Side-chain replacements in a nanobody designed against a 4'-phosphopantetheinyl transferase

The target, from a Flavobacteriaceae protein of the 4'-phosphopantetheinyl transferase family and possibly a single domain of it: MPLYKTIKPNSYTSIFVWKIEESFDELLENTPLTERSENRLLSMKSELHQRGFLSVRHLLKAAGYNDFDLYYTDNGKPHLKDGNHISITHSFTFSALIISDIEVGIDIEKNREKIKIIQHKFVNFERGFIHEDDD

The starting binder, a 119-residue nanobody (VHH): QVQLQESGGGLVQAGGSLRLSCAASGIIISKNLLAWYRQTPGKQRERIAIITRGGITAYVDSVKGRFTISRDDAKNTMYLQMNSLIPEDTAVYYCNLKLLSRREVETFWGRGTQVTVSS

Predicted complex (target, then binder):
Amino acid sequence: MPLYKTIKPNSYTSIFVWKIEESFDELLENTPLTERSENRLLSMKSELHQRGFLSVRHLLKAAGYNDFDLYYTDNGKPHLKDGNHISITHSFTFSALIISDIEVGIDIEKNREKIKIIQHKFVNFERGFIHEDDD
Amino acid sequence: QVQLQESGGGLVQAGGSLRLSCAASGIIISKNLLAWYRQTPGKQRERIAIITRGGITAYVDSVKGRFTISRDDAKNTMYLQMNSLIPEDTAVYYCNLKLLSRREVETFWGRGTQVTVSS
Repeated sequence: MPLYKTIKPNSYTSIFVWKIEESFDELLENTPLTERSENRLLSMKSELHQRGFLSVRHLLKAAGYNDFDLYYTDNGKPHLKDGNHISITHSFTFSALIISDIEVGIDIEKNREKIKIIQHKFVNFERGFIHEDDD
Repeated sequence: QVQLQESGGGLVQAGGSLRLSCAASGIIISKNLLAWYRQTPGKQRERIAIITRGGITAYVDSVKGRFTISRDDAKNTMYLQMNSLIPEDTAVYYCNLKLLSRREVETFWGRGTQVTVSS
């Protein structure tokens, strides 16, 4: 199951990237989900979105969390119960999450496979393409 | 010990109906994700229907509108109502249960029941 890349821009921030190669059933296997997440997963109309959703749970596992460590505000924004900051993004091919003790954001540009990291209040910076040759 | 027992399979003419049951013992289904799979010879096992703990359902396109998954938590049993059957529905049907906890998922399978749809 391909954890594609782990990036640590600094000592308090970690980024995890997943290359989505698995089927829905492969991704669902051995993936703990809350009831809310099960309902969200099955309400999605696109298997591609479903696979993206599930791959994020694999990223949570790689980061030392699981789906039960998340909660959502009314606008659907995910939060970690331990108070660390999280941001989640995905495209058809990749998913990524960022975790930090400061407020951060992450975005994958769909057409370019490029990660954009947004540090709240201070700095935006871009990482290069998510590509098997980027290391 | 957890056991899943399918029943209700058999031979049916095209256009007919069958209702499959999956009775669980050794586990309470009310907190579990449930699904029906089927497998034809020479093909991979295919998930055709799934139902969440909260009753949200999803189906593959080939069975939408014809098949209905349901659960009766009081009877500890899952069902698949199969209507407007066609010969392509001929397969071994398996029930599947995923026990979801905070740290792990355990997966249980039934032994399968044969459904044969004659033209």

The site comprised helical and loop residues of the target, mainly from Phe24 to Ser43 and from Asn66 to Asp69. It offered acidic side chains (Asp25, Glu29, Glu35, Glu38) alongside hydrophobic ones (Phe24, Leu28, Pro32, Leu42, Phe68). The nanobody approached it with all three CDRs and with framework residues Tyr37 and Arg47. Residues are numbered sequentially along each chain, not by an antibody scheme.

All structures and binding outcomes reported here were computed, and none was measured. Each variant was made from, and compared with, the best design up to that point, called the baseline. Replacements always refer to the binder.

(1) Arg103Lys left predicted binding about the same. This CDR3 arginine only grazed target Pro32 and Asn66, and lysine kept the positive charge and a marginal contact with Pro32. There seemed to be little here to gain or lose, and the starting design remained the baseline.

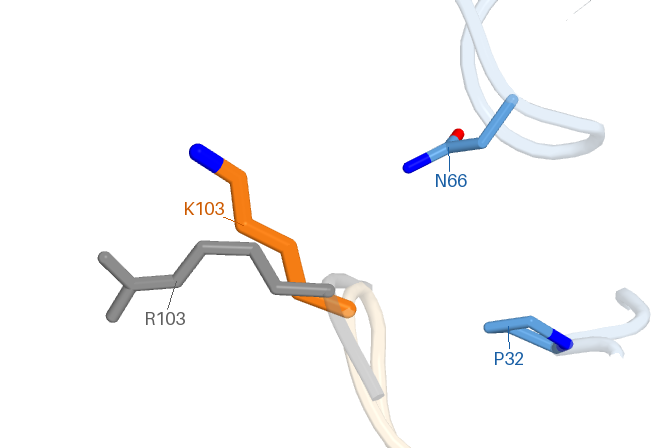
Arg103Lys near Pro32 and Asn66, with the old side chain in gray, the new one in orange and target residues in blue. Throughout, dashed lines are the polar contacts of just the one model drawn; a bond that most other predictions lack is treated as absent in the text.

(2) With Gly54Phe/Ile56Val, the modelled interface deteriorated, and the pair was dropped. In CDR2, the Gly54 backbone had hydrogen-bonded to target Glu35, while Ile56 lay against Asn39 and Leu42. The variant could not be placed reliably on the target, so its contacts were unknown. A phenyl ring may have crowded a close backbone approach, but the replacements were not separated here.

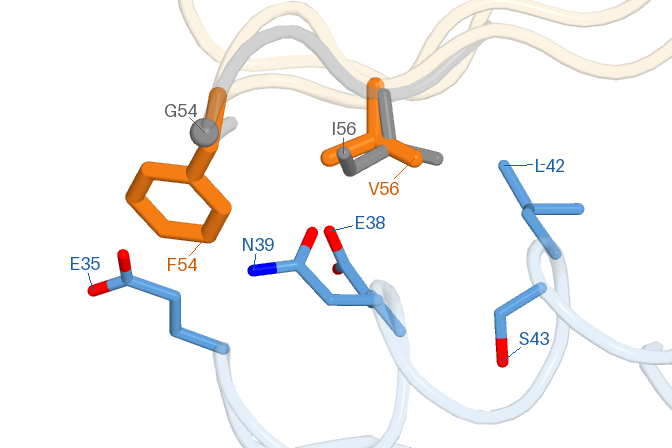
Gly54Phe/Ile56Val with target Glu35, Glu38, Asn39, Leu42 and Ser43.

(3) Arg103Pro/Glu104Asp was predicted to bind more weakly and was discarded. Both original residues had only brushed the target, around Pro32, and the variant gave no dependable binding geometry. Lost side-chain contacts were an unlikely explanation. Proline restricts the backbone and might have reshaped CDR3, although the shorter aspartate could also have contributed.

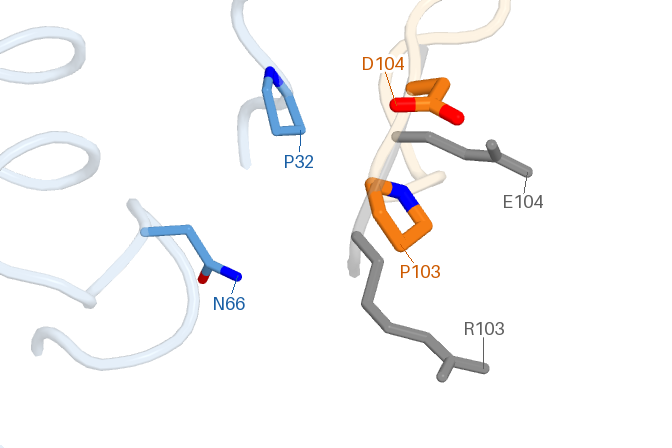
Arg103Pro/Glu104Asp with target Pro32 and Asn66.

(4) Arg103Ile made no appreciable difference to the modelled interface. Isoleucine skimmed target Pro32, as arginine had, and elsewhere binder Tyr37 gained packing against Asp25. The positive charge at position 103 thus appeared dispensable, but the baseline was kept.

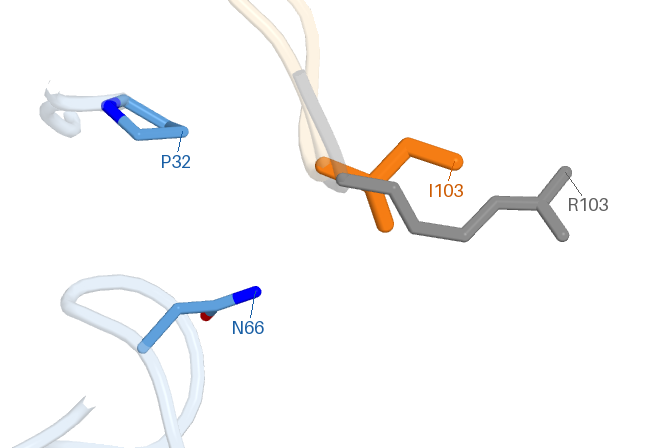
Arg103Ile beside target Pro32 and Asn66.

(5) Arg53Tyr weakened predicted binding and was not retained. Arg53, in CDR2, had formed a salt bridge with target Glu38, hydrogen-bonded to the backbone of target Leu33 and rested against Glu35. The variant's placement was uncertain. Tyrosine has neither the charge nor the multiple hydrogen-bond donors of a guanidinium group, which probably made it a poor match for this acidic patch.

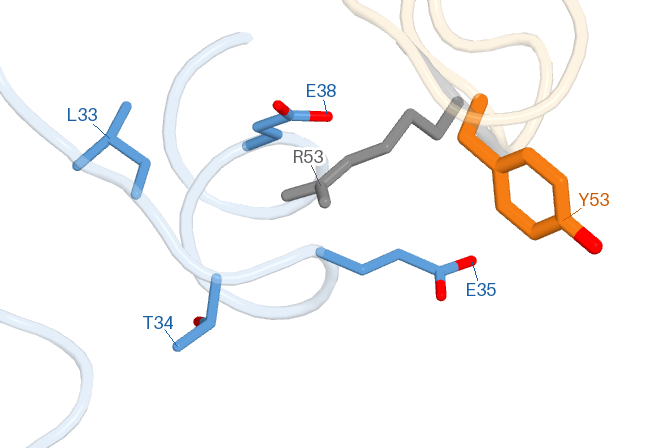
Arg53Tyr among target Leu33, Thr34, Glu35 and Glu38.

(6) For Arg53Leu/Ser101Tyr, the modelled interface deteriorated, and the baseline stood. Leucine could supply none of the polar side-chain interactions of Arg53, while tyrosine added bulk where Ser101 had been in faint contact with target Pro32 and Phe68. No trustworthy complex emerged, and the effects of the two replacements could not be distinguished.

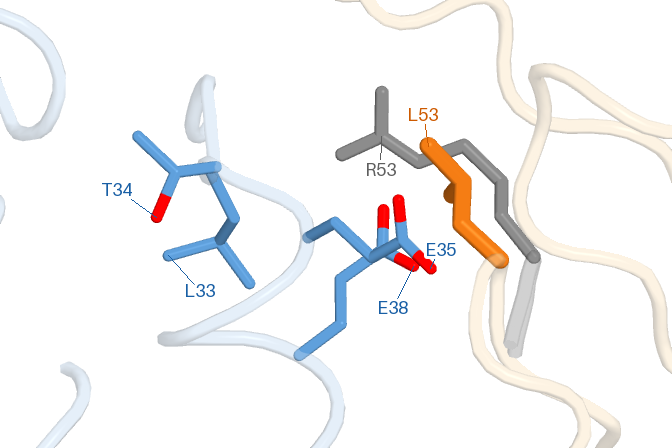
Arg53Leu, with the variant laid onto the earlier design's pose, near target Leu33, Thr34, Glu35 and Glu38.

(7) Leu33Phe/Ser101Gly was predicted to bind more weakly and was set aside. The binder's Leu33, in CDR1, had sat against target Leu28, whereas Ser101 was peripheral. The model did not settle on a reliable arrangement. The larger ring may have fitted poorly, or glycine may have loosened CDR3, but neither was tested alone.

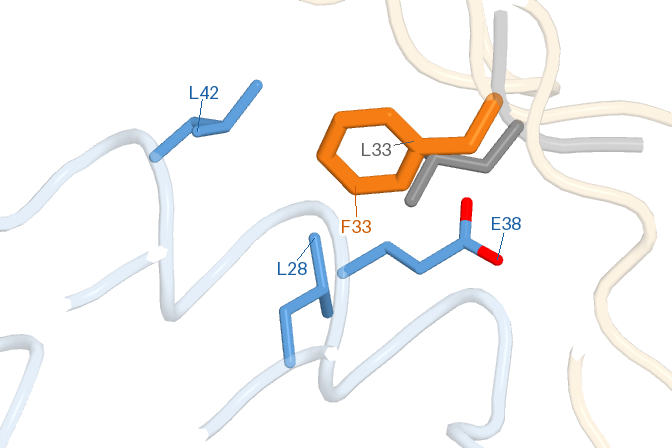
Leu33Phe with target Leu28, Glu38 and Leu42.

(8) Lys98Arg improved the modelled interface and became the baseline. Lys98, in CDR3, had lain against target Leu28 and formed a salt bridge with Glu29. Arginine kept the Leu28 contact but not the salt bridge, and binder Leu100 gained packing against Pro32. A small adjustment of the loop may have outweighed the lost ion pair, though the contacts did not fully explain the gain.

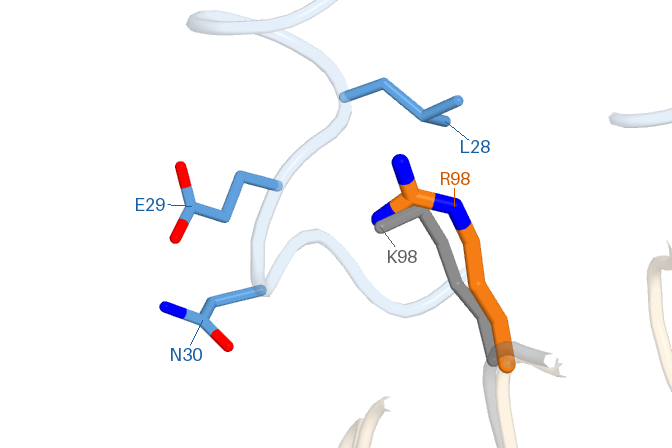
Lys98Arg beside target Leu28, Glu29 and Asn30.

(9) Arg53Leu, now on its own, was predicted to bind more weakly and was rejected. The complex again could not be modelled with confidence. Removing the arginine that engaged target Glu38 and the target Leu33 backbone was therefore sufficient for a loss, without the Ser101Tyr of variant 6.

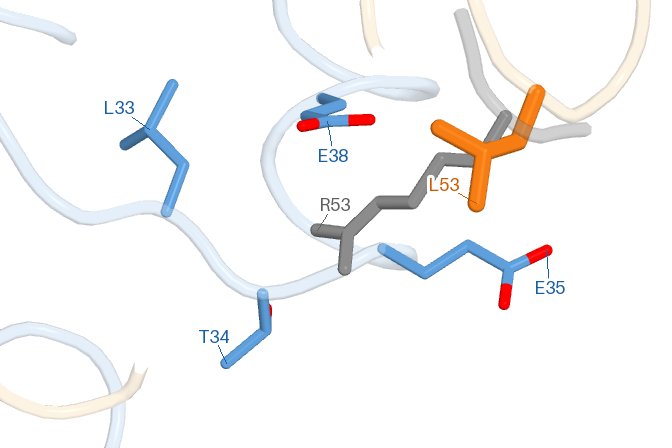
Arg53Leu among target Leu33, Thr34, Glu35 and Glu38.

(10) The Thr52Ile variant had a poorer modelled interface and was not carried forward. Thr52, in CDR2, had hydrogen-bonded to target Asn39 while fitting against Glu38 and Leu42. No reliable placement was found with isoleucine, which lacks the hydroxyl and is larger. Either difference could have mattered in a confined, partly polar spot.

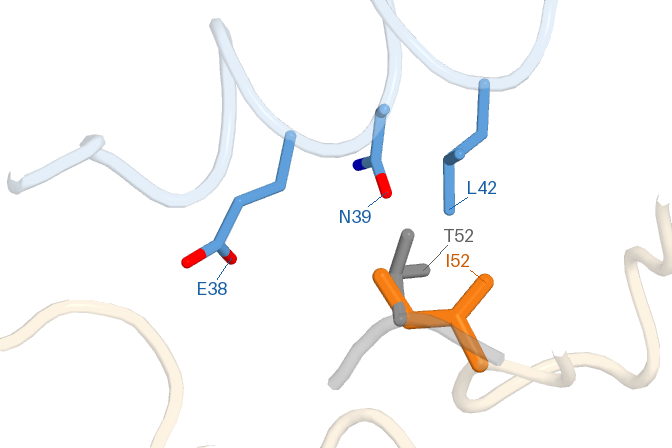
Thr52Ile with target Glu38, Asn39 and Leu42.

(11) Arg53Tyr, repeated on the Arg98 baseline, was again predicted to bind more weakly and was dropped. This time its contacts could be examined. Tyrosine still lay against target Glu35, but the Glu38 salt bridge and the hydrogen bond to the target Leu33 backbone were gone, as was the packing of binder Leu100 on Pro32. Bulk alone apparently could not substitute for arginine's polar interactions.

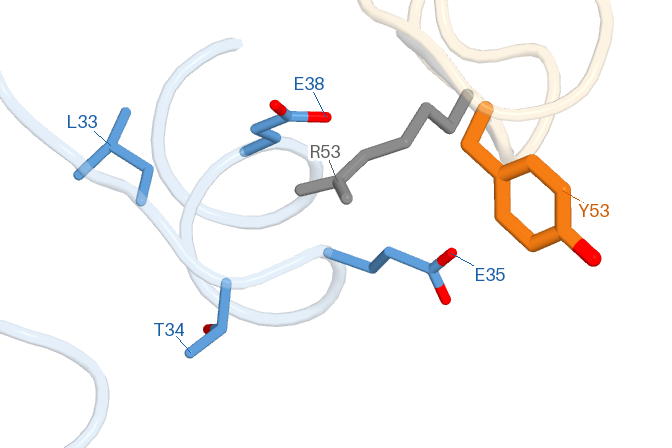
Arg53Tyr with target Leu33, Thr34, Glu35 and Glu38.

(12) With Thr52Ser, the modelled interface improved greatly, and this variant became the baseline. Serine preserved the hydrogen bond to target Asn39 and the contact with Glu38, giving up the one with Leu42. Neighbouring Arg53 added packing and a backbone hydrogen bond to Glu38, and binder Leu33 settled against target Leu28. Removing a methyl group probably let CDR2 seat more closely. Together with variant 10, this suggested that position 52 suited a small side chain bearing a hydroxyl.

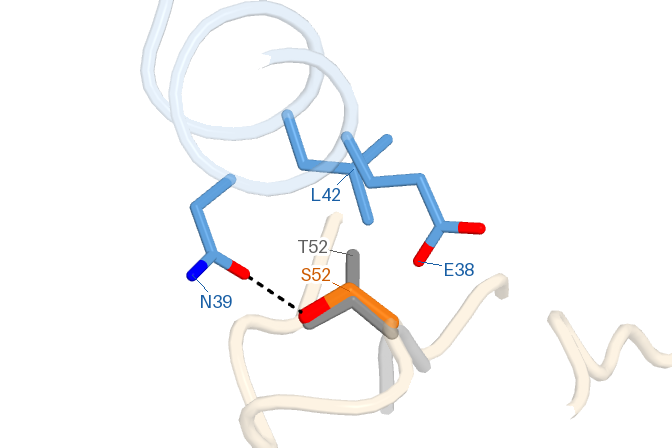
Thr52Ser with target Glu38, Asn39 and Leu42.

(13) Ala58Met was predicted to bind more tightly and was adopted. Alanine, in CDR2, had scarcely reached target Leu42, whereas the long, flexible methionine lay against both Leu42 and Phe24. Binder Arg53 also gained a hydrogen bond to the Thr34 backbone, while Tyr37 lost its bond to Asp25. Better coverage of the hydrophobic patch was the likely source of the gain.

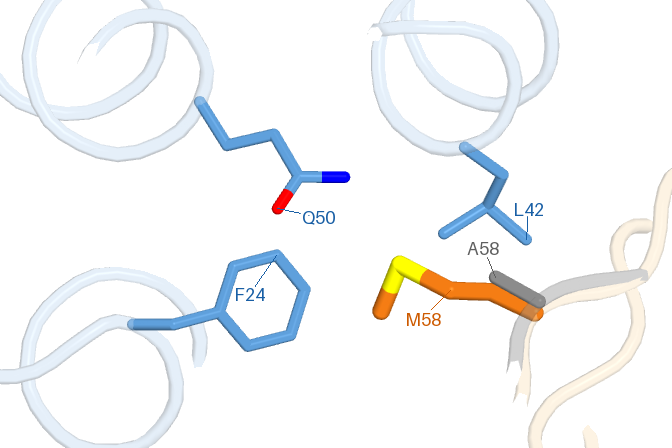
Ala58Met with target Phe24, Leu42 and Gln50.

(14) Ile56Val left the modelled interface essentially level, so isoleucine was kept. Valine, one carbon smaller, maintained the contacts with target Asn39 and Leu42. This tolerance pointed to Gly54Phe as the likelier cause of the loss in variant 2, although the baseline had since changed.

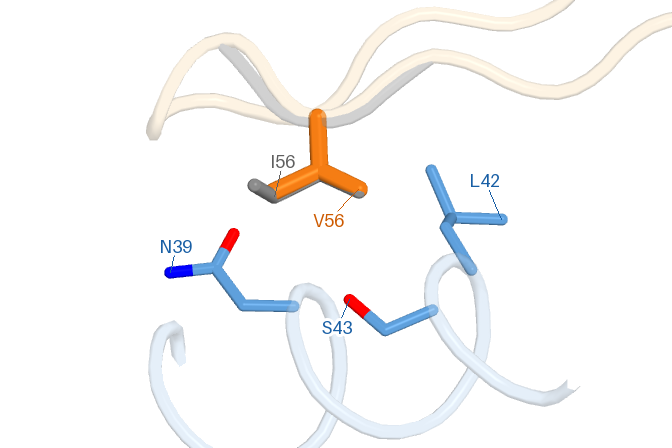
Ile56Val beside target Asn39, Leu42 and Ser43.

(15) Arg53Leu/Val105Ile was predicted to bind far more weakly and was discarded. Arg53 had by then tied together target Glu35, Glu38 and the backbone of Leu33 and Thr34; leucine only grazed the glutamates. In CDR3, Ile105 kept valine's contacts with Asn30 and Pro32 but not Thr31, and binder Leu33 came away from target Leu28. Given variant 9, the loss of arginine probably dominated, but Val105Ile was not tested separately.

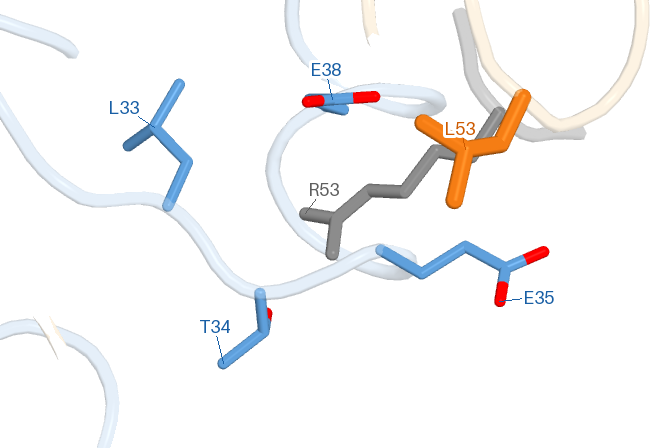
Arg53Leu near target Leu33, Thr34, Glu35 and Glu38.

(16) Ile50Leu/Leu100Met improved the modelled interface and became the baseline. In CDR2, Leu50 reached target Phe24 as well as the Leu42 that isoleucine had contacted. In CDR3, Met100 rested against Pro32, whereas Leu100 had by this stage only skimmed target Thr31, Leu33 and Glu38. Binder Met58 gained contact with target Gln50, and Arg98 lost its contact with Leu28. Both replacements plausibly improved nonpolar fit, but neither could be credited alone.

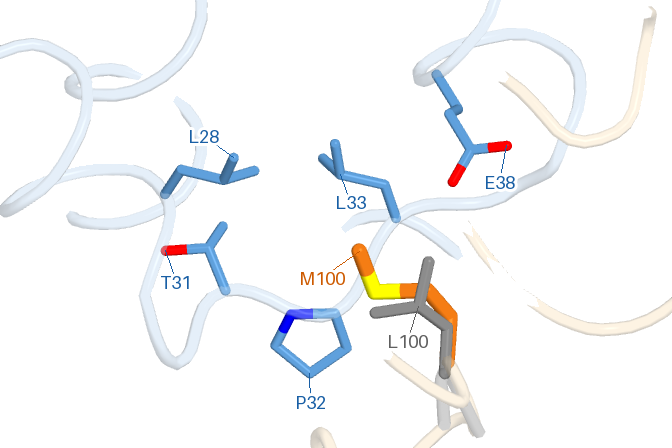
Leu100Met with target Leu28, Thr31, Pro32, Leu33 and Glu38.

(17) After Ser101Leu, predicted binding was much as before, and serine was retained. Like serine, leucine made only glancing contact with target Pro32 and Phe68. Added hydrophobicity seemingly brought no benefit where the side chain did not pack closely.

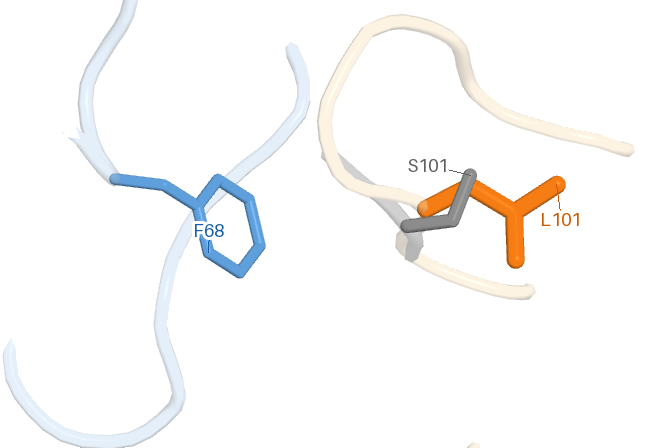
Ser101Leu near target Phe68.

(18) Arg103Tyr produced no clear change in the modelled interface and was not adopted. Arginine had brushed target Pro32, and tyrosine brushed Pro32 and Asn66. As with lysine and isoleucine, the side chain stayed at the margin of the site.

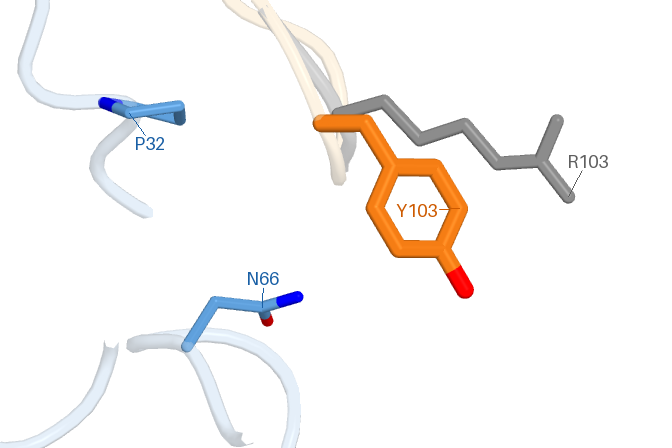
Arg103Tyr beside target Pro32 and Asn66.

The best design overall was variant 16, which carried Ile50Leu/Thr52Ser/Ala58Met/Lys98Arg/Leu100Met. Its interface was modelled with confidence, and it was predicted to bind far more tightly than the starting nanobody.

Final sequence: QVQLQESGGGLVQAGGSLRLSCAASGIIISKNLLAWYRQTPGKQRERIALISRGGITMYVDSVKGRFTISRDDAKNTMYLQMNSLIPEDTAVYYCNLRLMSRREVETFWGRGTQVTVSS

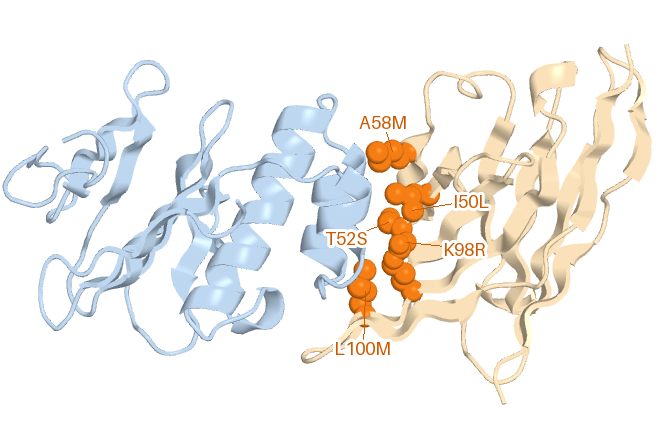
The final complex, with the target in pale blue, the binder in pale orange and side chains that differ from the start as orange spheres.

For this target, the predictions favored an interface centred on CDR2. They called for arginine at binder position 53, pairing with target Glu38 and hydrogen-bonding to the backbone of Leu33 and Thr34. Beside it, they favored a small hydroxyl side chain at 52 for target Asn39, whose other partner in the final model was the Gly54 backbone. Nonpolar side chains suited the surface around target Phe24 and Leu42: methionine at 58, leucine at 50, and isoleucine or valine at 56.

Around this core, binder Leu33 lay against target Leu28 and Glu38, Met100 and Val105 covered Pro32, and Arg47 and Arg102 formed salt bridges with Asp25 and Asp69, respectively. None of these was tested by a replacement made alone. Arginine was preferred to lysine at 98, although it had no notable final contact, and single replacements at peripheral positions 101 and 103 gained nothing.

The predictions argued most clearly against leucine or tyrosine at 53 and a larger, nonpolar side chain at 52. Less certainly, because they occurred only in pairs, they also discouraged phenylalanine at 33 or 54, glycine at 101 and proline at 103.